# Nanobody substitutions against a Tox-REase-5 domain-containing protein

The target is the Tox-REase-5 domain-containing protein from Myxococcaceae. Residues are numbered sequentially along each chain.

Target sequence: MLEAKGQGYARFFEGLDPKEWFRHSGAKGLVDQARRQSEKVRGLGFSIRWHVAEQQAADAIEKLLMRNRIKGIEVVCTPAL

Starting nanobody: QVKLEESGGGSVQAGGSLRLSCAASGHTYSDYTMGWFRQVPGKEREGVARIYTELSVIWYADSVRDRFTISQDNAKNTVYLQMNSLKLEDTAIYYCTLSSGFNLGDPDENGVWGQGTQVTVSS

Every structure and every verdict on binding below is computed; nothing here was measured.

## CDR3 and CDR2 of the starting nanobody

The first candidate carries F102->Q, in CDR3 of the binder. The parent, here the starting nanobody, has no reliably modelled position on the target, so the contacts of F102 are unknown. The candidate is predicted to bind worse, and the parent is kept. Q102 has no dependable placement either. The swap replaces a large aromatic side chain with a polar one, but no contacts are available to explain the result.

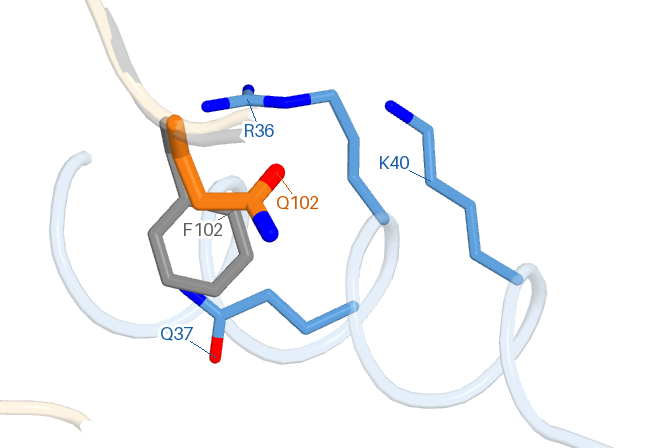
Close-up of F102->Q near target residues R36, Q37 and K40, with the old binder laid onto the new pose; the old side chain is gray, the new one orange and the target blue. Dashes in these pictures mark polar contacts in a single prediction; only those that persist from model to model count as bonds in the text.

L104->Y changes another CDR3 residue of the binder, two positions along. What L104 touches in the parent cannot be said with confidence. This candidate is a poorer predicted binder, so the parent stands. Its own pose is also unreliable, and whether the added ring and hydroxyl group are to blame remains open.

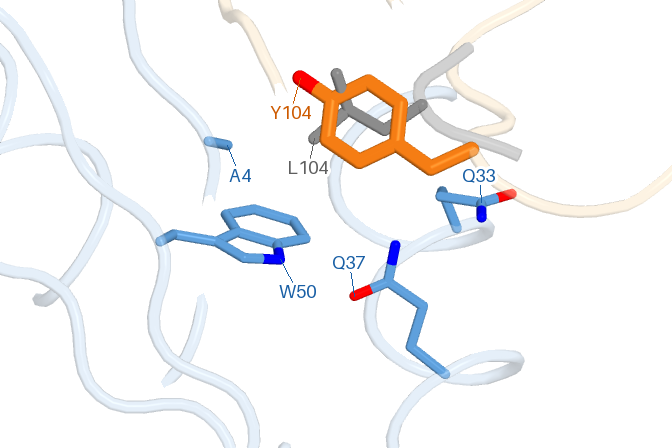
Close-up of L104->Y, with target residues A4, Q33, Q37 and W50 drawn.

In CDR2, the substitution Y52->E exchanges an aromatic side chain for an acidic one. The parent again offers no trustworthy contacts for Y52. The prediction is worse binding, and the parent is unchanged. E52 cannot be placed securely, so the loss of the aromatic ring is only a possible cause.

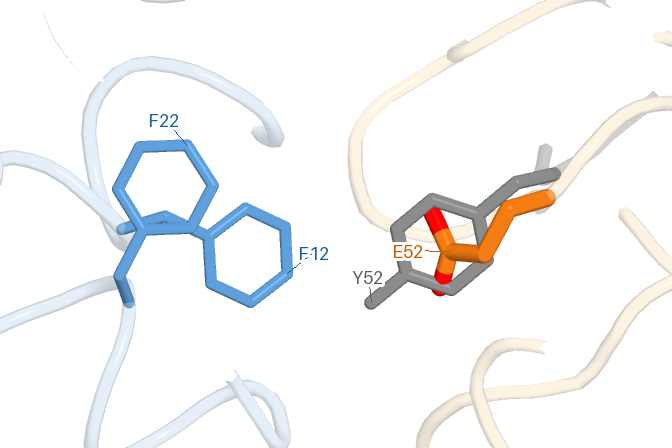
Close-up of Y52->E, with target residues F12 and F22 drawn.

S56->D, also in CDR2, puts a negative charge where the binder had a small polar side chain. The contacts of S56 are undetermined. The candidate is predicted to bind worse than the parent, which is retained. With D56 lacking a reliable position too, the contacts give no reason.

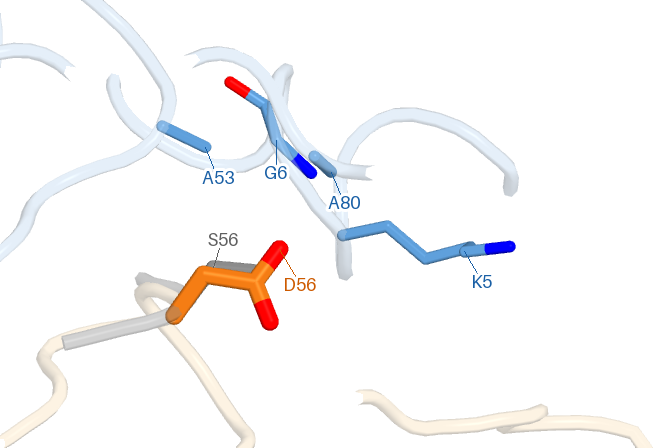
Close-up of S56->D, with target residues K5, G6, A53 and A80 drawn.

E54->D shortens an acidic CDR2 side chain while keeping its charge. Nothing firm is known of what E54 touches in the parent. The result is a poorer predicted binder, and the parent remains in place. D54 has no dependable pose, so all that can be said is that the shorter acid brings no predicted benefit.

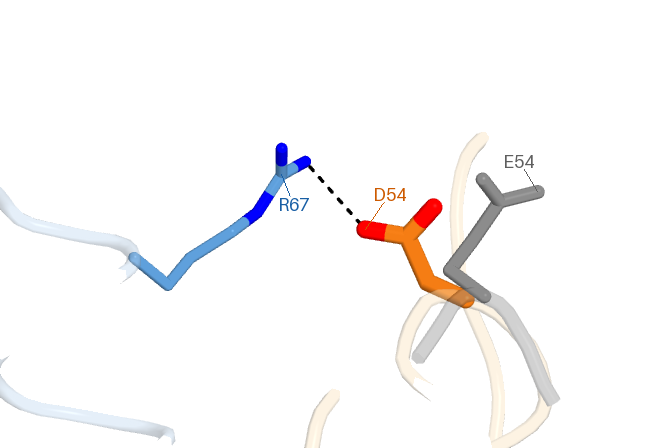
Close-up of E54->D near target residue R67, with the old binder laid onto the new pose.

E54->G acts on the same CDR2 position, this time removing both the charge and the side chain. The contacts of E54 in the parent are still unknown. This candidate is predicted to bind far better, and it becomes the new parent. The complex now has a usable pose, in which G54 only grazes G8 and F12 of the target. Since G54 itself contributes little contact, the likely benefit is indirect: with no side chain to accommodate, CDR2 may sit more easily against this surface.

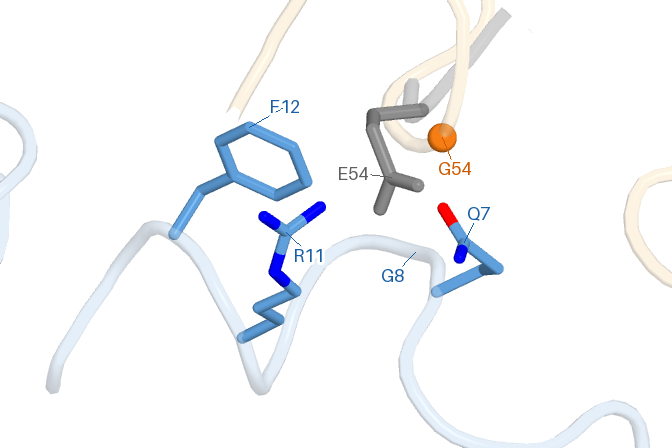
Close-up of E54->G, with target residues Q7, G8, R11 and F12 drawn.

## CDR1 and the aromatic residue of CDR3

S30->V lies in CDR1. In the parent, the backbone of S30 makes a hydrogen bond to R11 of the target. The candidate is predicted to bind about as well as the parent, which is kept. V30 preserves the backbone bond and adds packing against W21. That extra nonpolar contact is probably too small to matter, or is offset by something the contacts do not show.

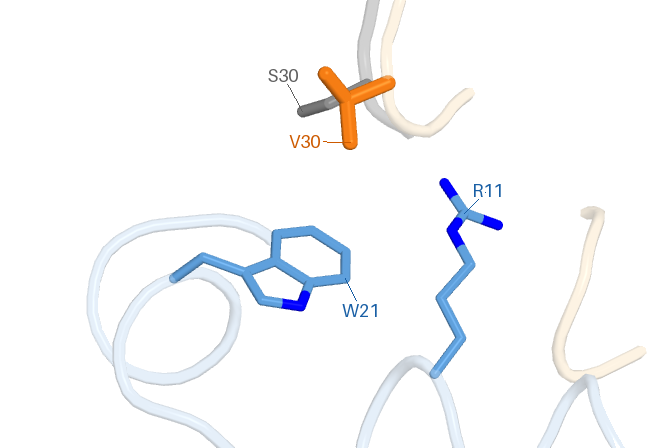
Close-up of S30->V, with target residues R11 and W21 drawn.

F102->Q returns, now on a parent with a modelled interface. There F102 rests against G26, G29, L30, Q33 and W50 of the target. The candidate is predicted to bind far worse, and the parent is retained. Q102 has no trustworthy pose, so its contacts cannot be compared directly. A plausible reason is that a polar amide is a poor substitute for an aromatic ring beside L30 and W50.

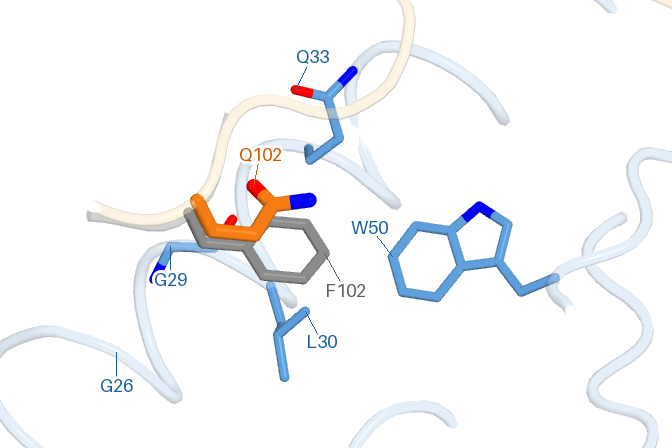
Close-up of F102->Q, with target residues G26, G29, L30, Q33 and W50 drawn.

D31->G is a CDR1 substitution. The side chain of D31 packs against W21 and forms a hydrogen bond to the backbone of G26 in the target. Without it, the candidate is a poorer predicted binder, and the parent stays. G31 makes only slight contact with R11. Glycine has no side chain with which to replace either interaction, which probably accounts for the loss.

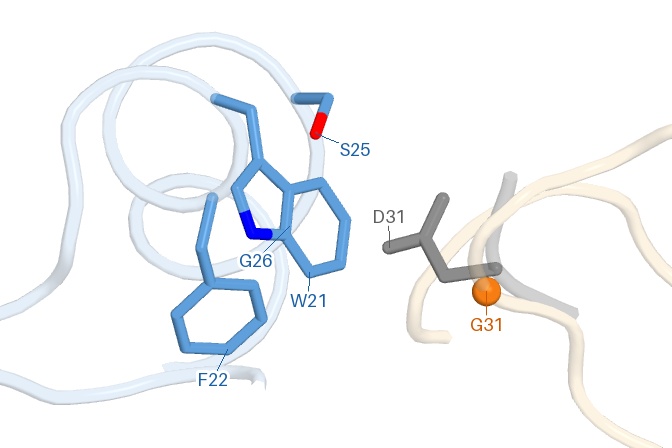
Close-up of D31->G, with target residues W21, F22, S25 and G26 drawn.

## CDR2 and the charged end of CDR3

I58->R falls near the end of CDR2. In the parent, I58 is joined to H51 of the target by a hydrogen bond between the two backbones. The candidate is predicted to bind better and becomes the parent. R58 keeps that bond, while its side chain packs against H51 and forms a hydrogen bond to the backbone of T78. Elsewhere, L55 loses its contact with A57, and F102 its contact with G26. The long, polar arginine probably more than repays those losses, offering interactions that isoleucine cannot.

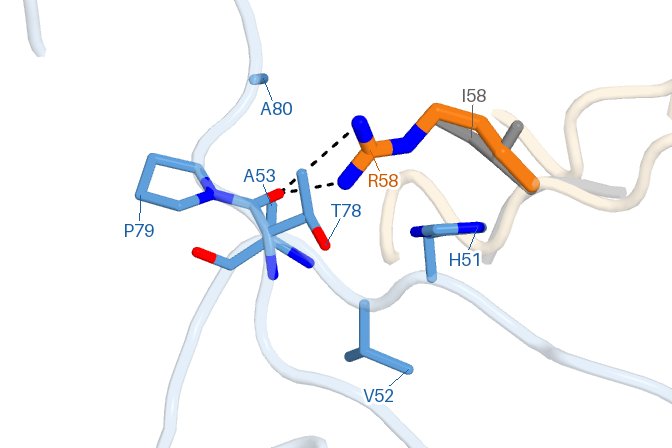
Close-up of I58->R, with target residues H51, V52, A53, T78, P79 and A80 drawn.

G105->E introduces an acid into CDR3. G105 interacts with the target through a backbone hydrogen bond to Q33. This candidate is also predicted to bind better, and it takes over as the parent. E105 retains the backbone bond, and its side chain adds a hydrogen bond to Q37, packing against Q37 and a salt bridge with K40. The neighboring D106 gives up its own salt bridge with K40. The likely gain comes from placing a negative charge beside a lysine while also engaging Q37.

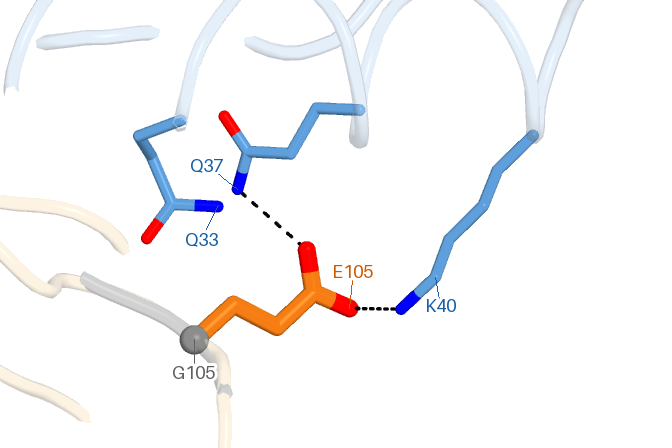
Close-up of G105->E, with target residues Q33, Q37 and K40 drawn.

L55->W enlarges a nonpolar CDR2 side chain. In the parent, L55 nestles among G8, F12, F13 and F22 of the target. The candidate is predicted to bind far worse, so the parent is unchanged. W55 reaches F13, W21, F22, L30 and A57, and gains a hydrogen bond between its backbone and that of A53. Yet S30 loses its backbone bond to R11, D31 its packing on W21, and Y52 its packing on F12. The bulk of tryptophan probably disturbs these neighbors, at a cost its own contacts do not cover.

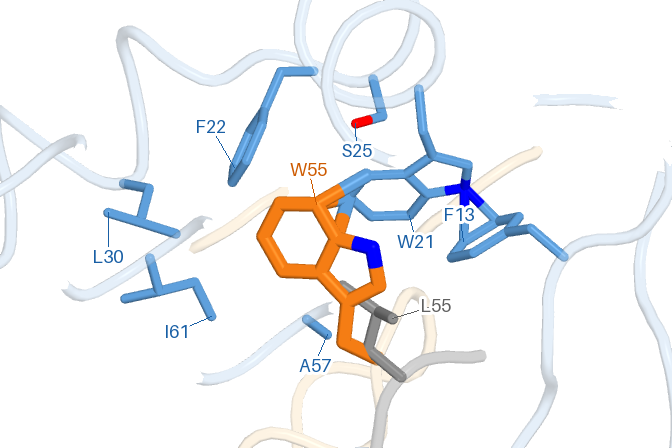
Close-up of L55->W, with target residues F13, W21, F22, S25, L30, A57 and I61 drawn.

## CDR3 and CDR1 around the target's helices

F102->S places a small polar side chain at the aromatic CDR3 position. F102 in the current parent packs against G29, L30, Q33 and W50. The candidate is predicted to bind far worse, and the parent remains. S102 touches G26 and L30 and forms side-chain hydrogen bonds to their backbones, but contact with G29, Q33 and W50 is gone. D31 also loses W21, while D106 loses its hydrogen bond to Q33 and its packing on R36. Serine is probably too small to fill the space left by phenylalanine, even with its new hydrogen bonds.

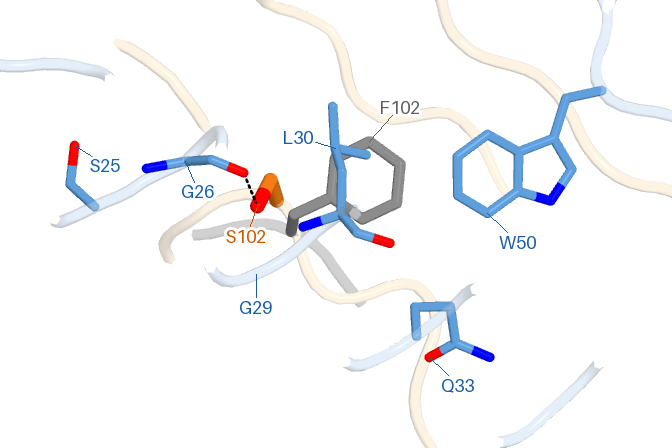
Close-up of F102->S, with target residues S25, G26, G29, L30, Q33 and W50 drawn.

N103->Y sits next door in CDR3. N103 has only marginal contact with Q33. The prediction is essentially level with the parent, which is kept. Y103 adds no more than a light touch on R36, although D106 gains a salt bridge with K40. The larger side chain finds little to pack against, which may be why its size makes no difference.

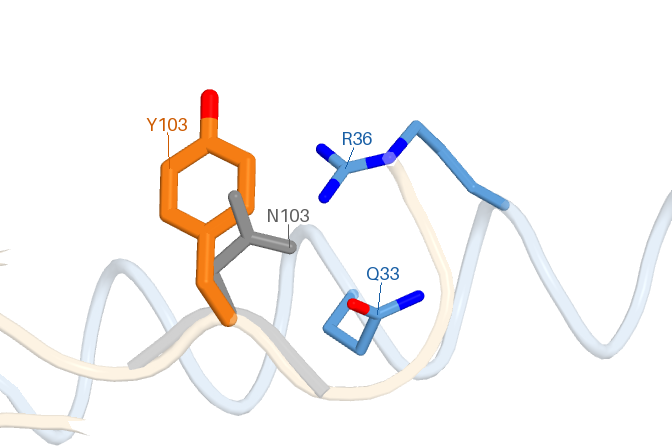
Close-up of N103->Y, with target residues Q33 and R36 drawn.

L104->F gives CDR3 a second neighboring aromatic. L104 packs against Q33 and W50 in the parent, and its backbone forms a hydrogen bond to Q33. The candidate is predicted to bind about equally well, so the parent stays. F104 reproduces all of those contacts. Around it, E105 exchanges its hydrogen bond to Q37 for one to Q33 and packs on Q33 and R36, while D106 loses its hydrogen bond to Q33 and its packing on R36. Both side chains are nonpolar and appear to serve equally well here.

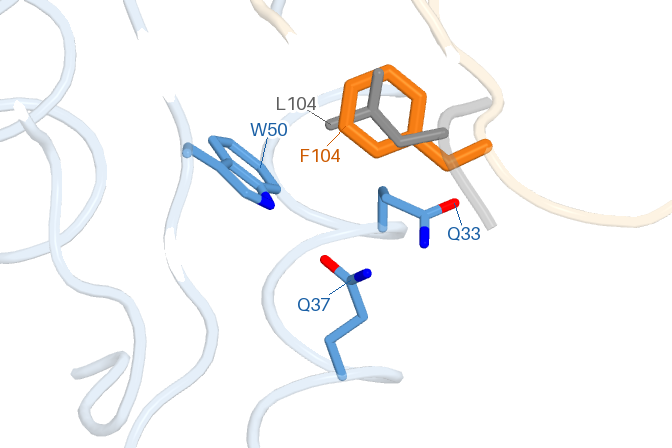
Close-up of L104->F, with target residues Q33, Q37 and W50 drawn.

F102->I keeps the CDR3 position nonpolar but removes the ring. F102 again starts with G29, L30, Q33 and W50 as its partners. The outcome is a far poorer predicted binder, and the parent is retained. I102 still packs against G29, L30 and Q33, but not W50. D106 gains a salt bridge with K40, whereas D31 loses W21, Y52 loses F12, and V57 loses V52. Greasiness alone therefore seems insufficient; the size and aromatic character of phenylalanine probably matter.

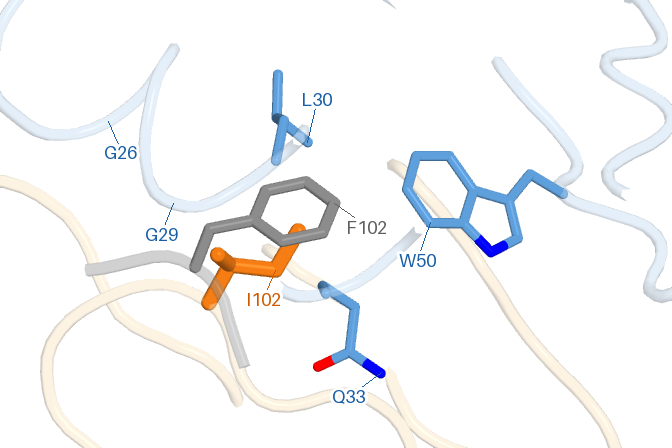
Close-up of F102->I, with target residues G26, G29, L30, Q33 and W50 drawn.

S30->L brings a larger nonpolar side chain to CDR1. The backbone of S30 holds its hydrogen bond to R11 in the parent. The candidate is predicted to be neither clearly better nor clearly worse, and the parent is kept. L30 maintains the backbone bond and packs against W21, much as V30 does. Again, the added nonpolar contact brings no visible predicted gain.

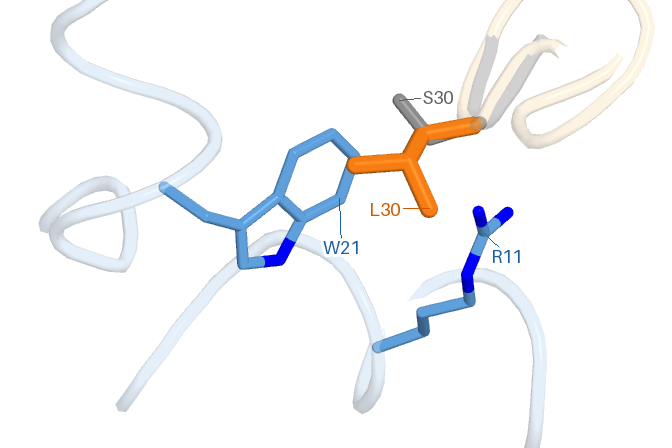
Close-up of S30->L, with target residues R11 and W21 drawn.

The best design overall is therefore the parent carrying E54->G, I58->R and G105->E, predicted to bind far better than the starting nanobody.

Final nanobody: QVKLEESGGGSVQAGGSLRLSCAASGHTYSDYTMGWFRQVPGKEREGVARIYTGLSVRWYADSVRDRFTISQDNAKNTVYLQMNSLKLEDTAIYYCTLSSGFNLEDPDENGVWGQGTQVTVSS

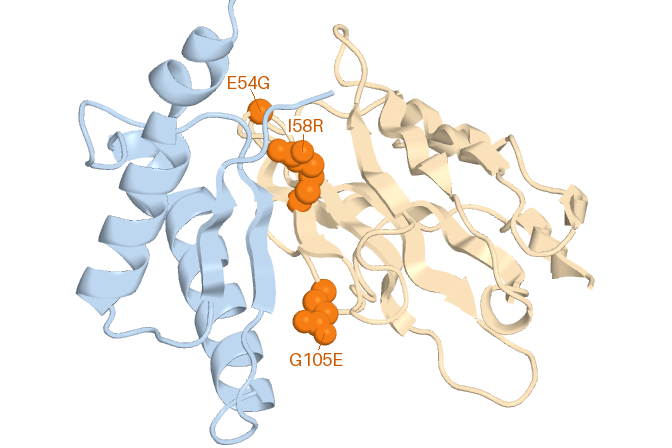
The whole final complex, with the target pale blue, the binder pale orange and the side chains that differ from the start shown as orange spheres.

## What this target wants from a binder

The predictions favor a phenylalanine at binder position 102, set against G29, L30, Q33 and W50 of the target. Glutamine, serine and isoleucine all fare far worse there once the interface is modelled, so neither small, polar nor merely nonpolar side chains suffice. Position 104 accepts leucine or phenylalanine; tyrosine looks worse, but only in the starting design, where its contacts are unknown.

In CDR2, glycine is favored at 54 over either acid, and a medium-sized nonpolar leucine at 55, among G8, F12, F13 and F22. Tryptophan at 55 is best avoided. An aromatic at 52 fits beside F12 and F22, though the evidence against glutamate there comes from an unreliable pose. At 58, arginine is preferred to isoleucine, alongside H51 and T78.

Charge helps where it has a partner. Glutamate at 105 suits K40 and Q37, and aspartate at 31 suits W21 and the backbone of G26. Acids are not welcome everywhere: one at 56 is predicted to hurt, for reasons the contacts do not reveal.

Positions 30 and 103 appear tolerant: larger side chains there add contacts without improving the prediction. The broader lesson is to judge a substitution by what the whole interface keeps, not just by what the new side chain touches.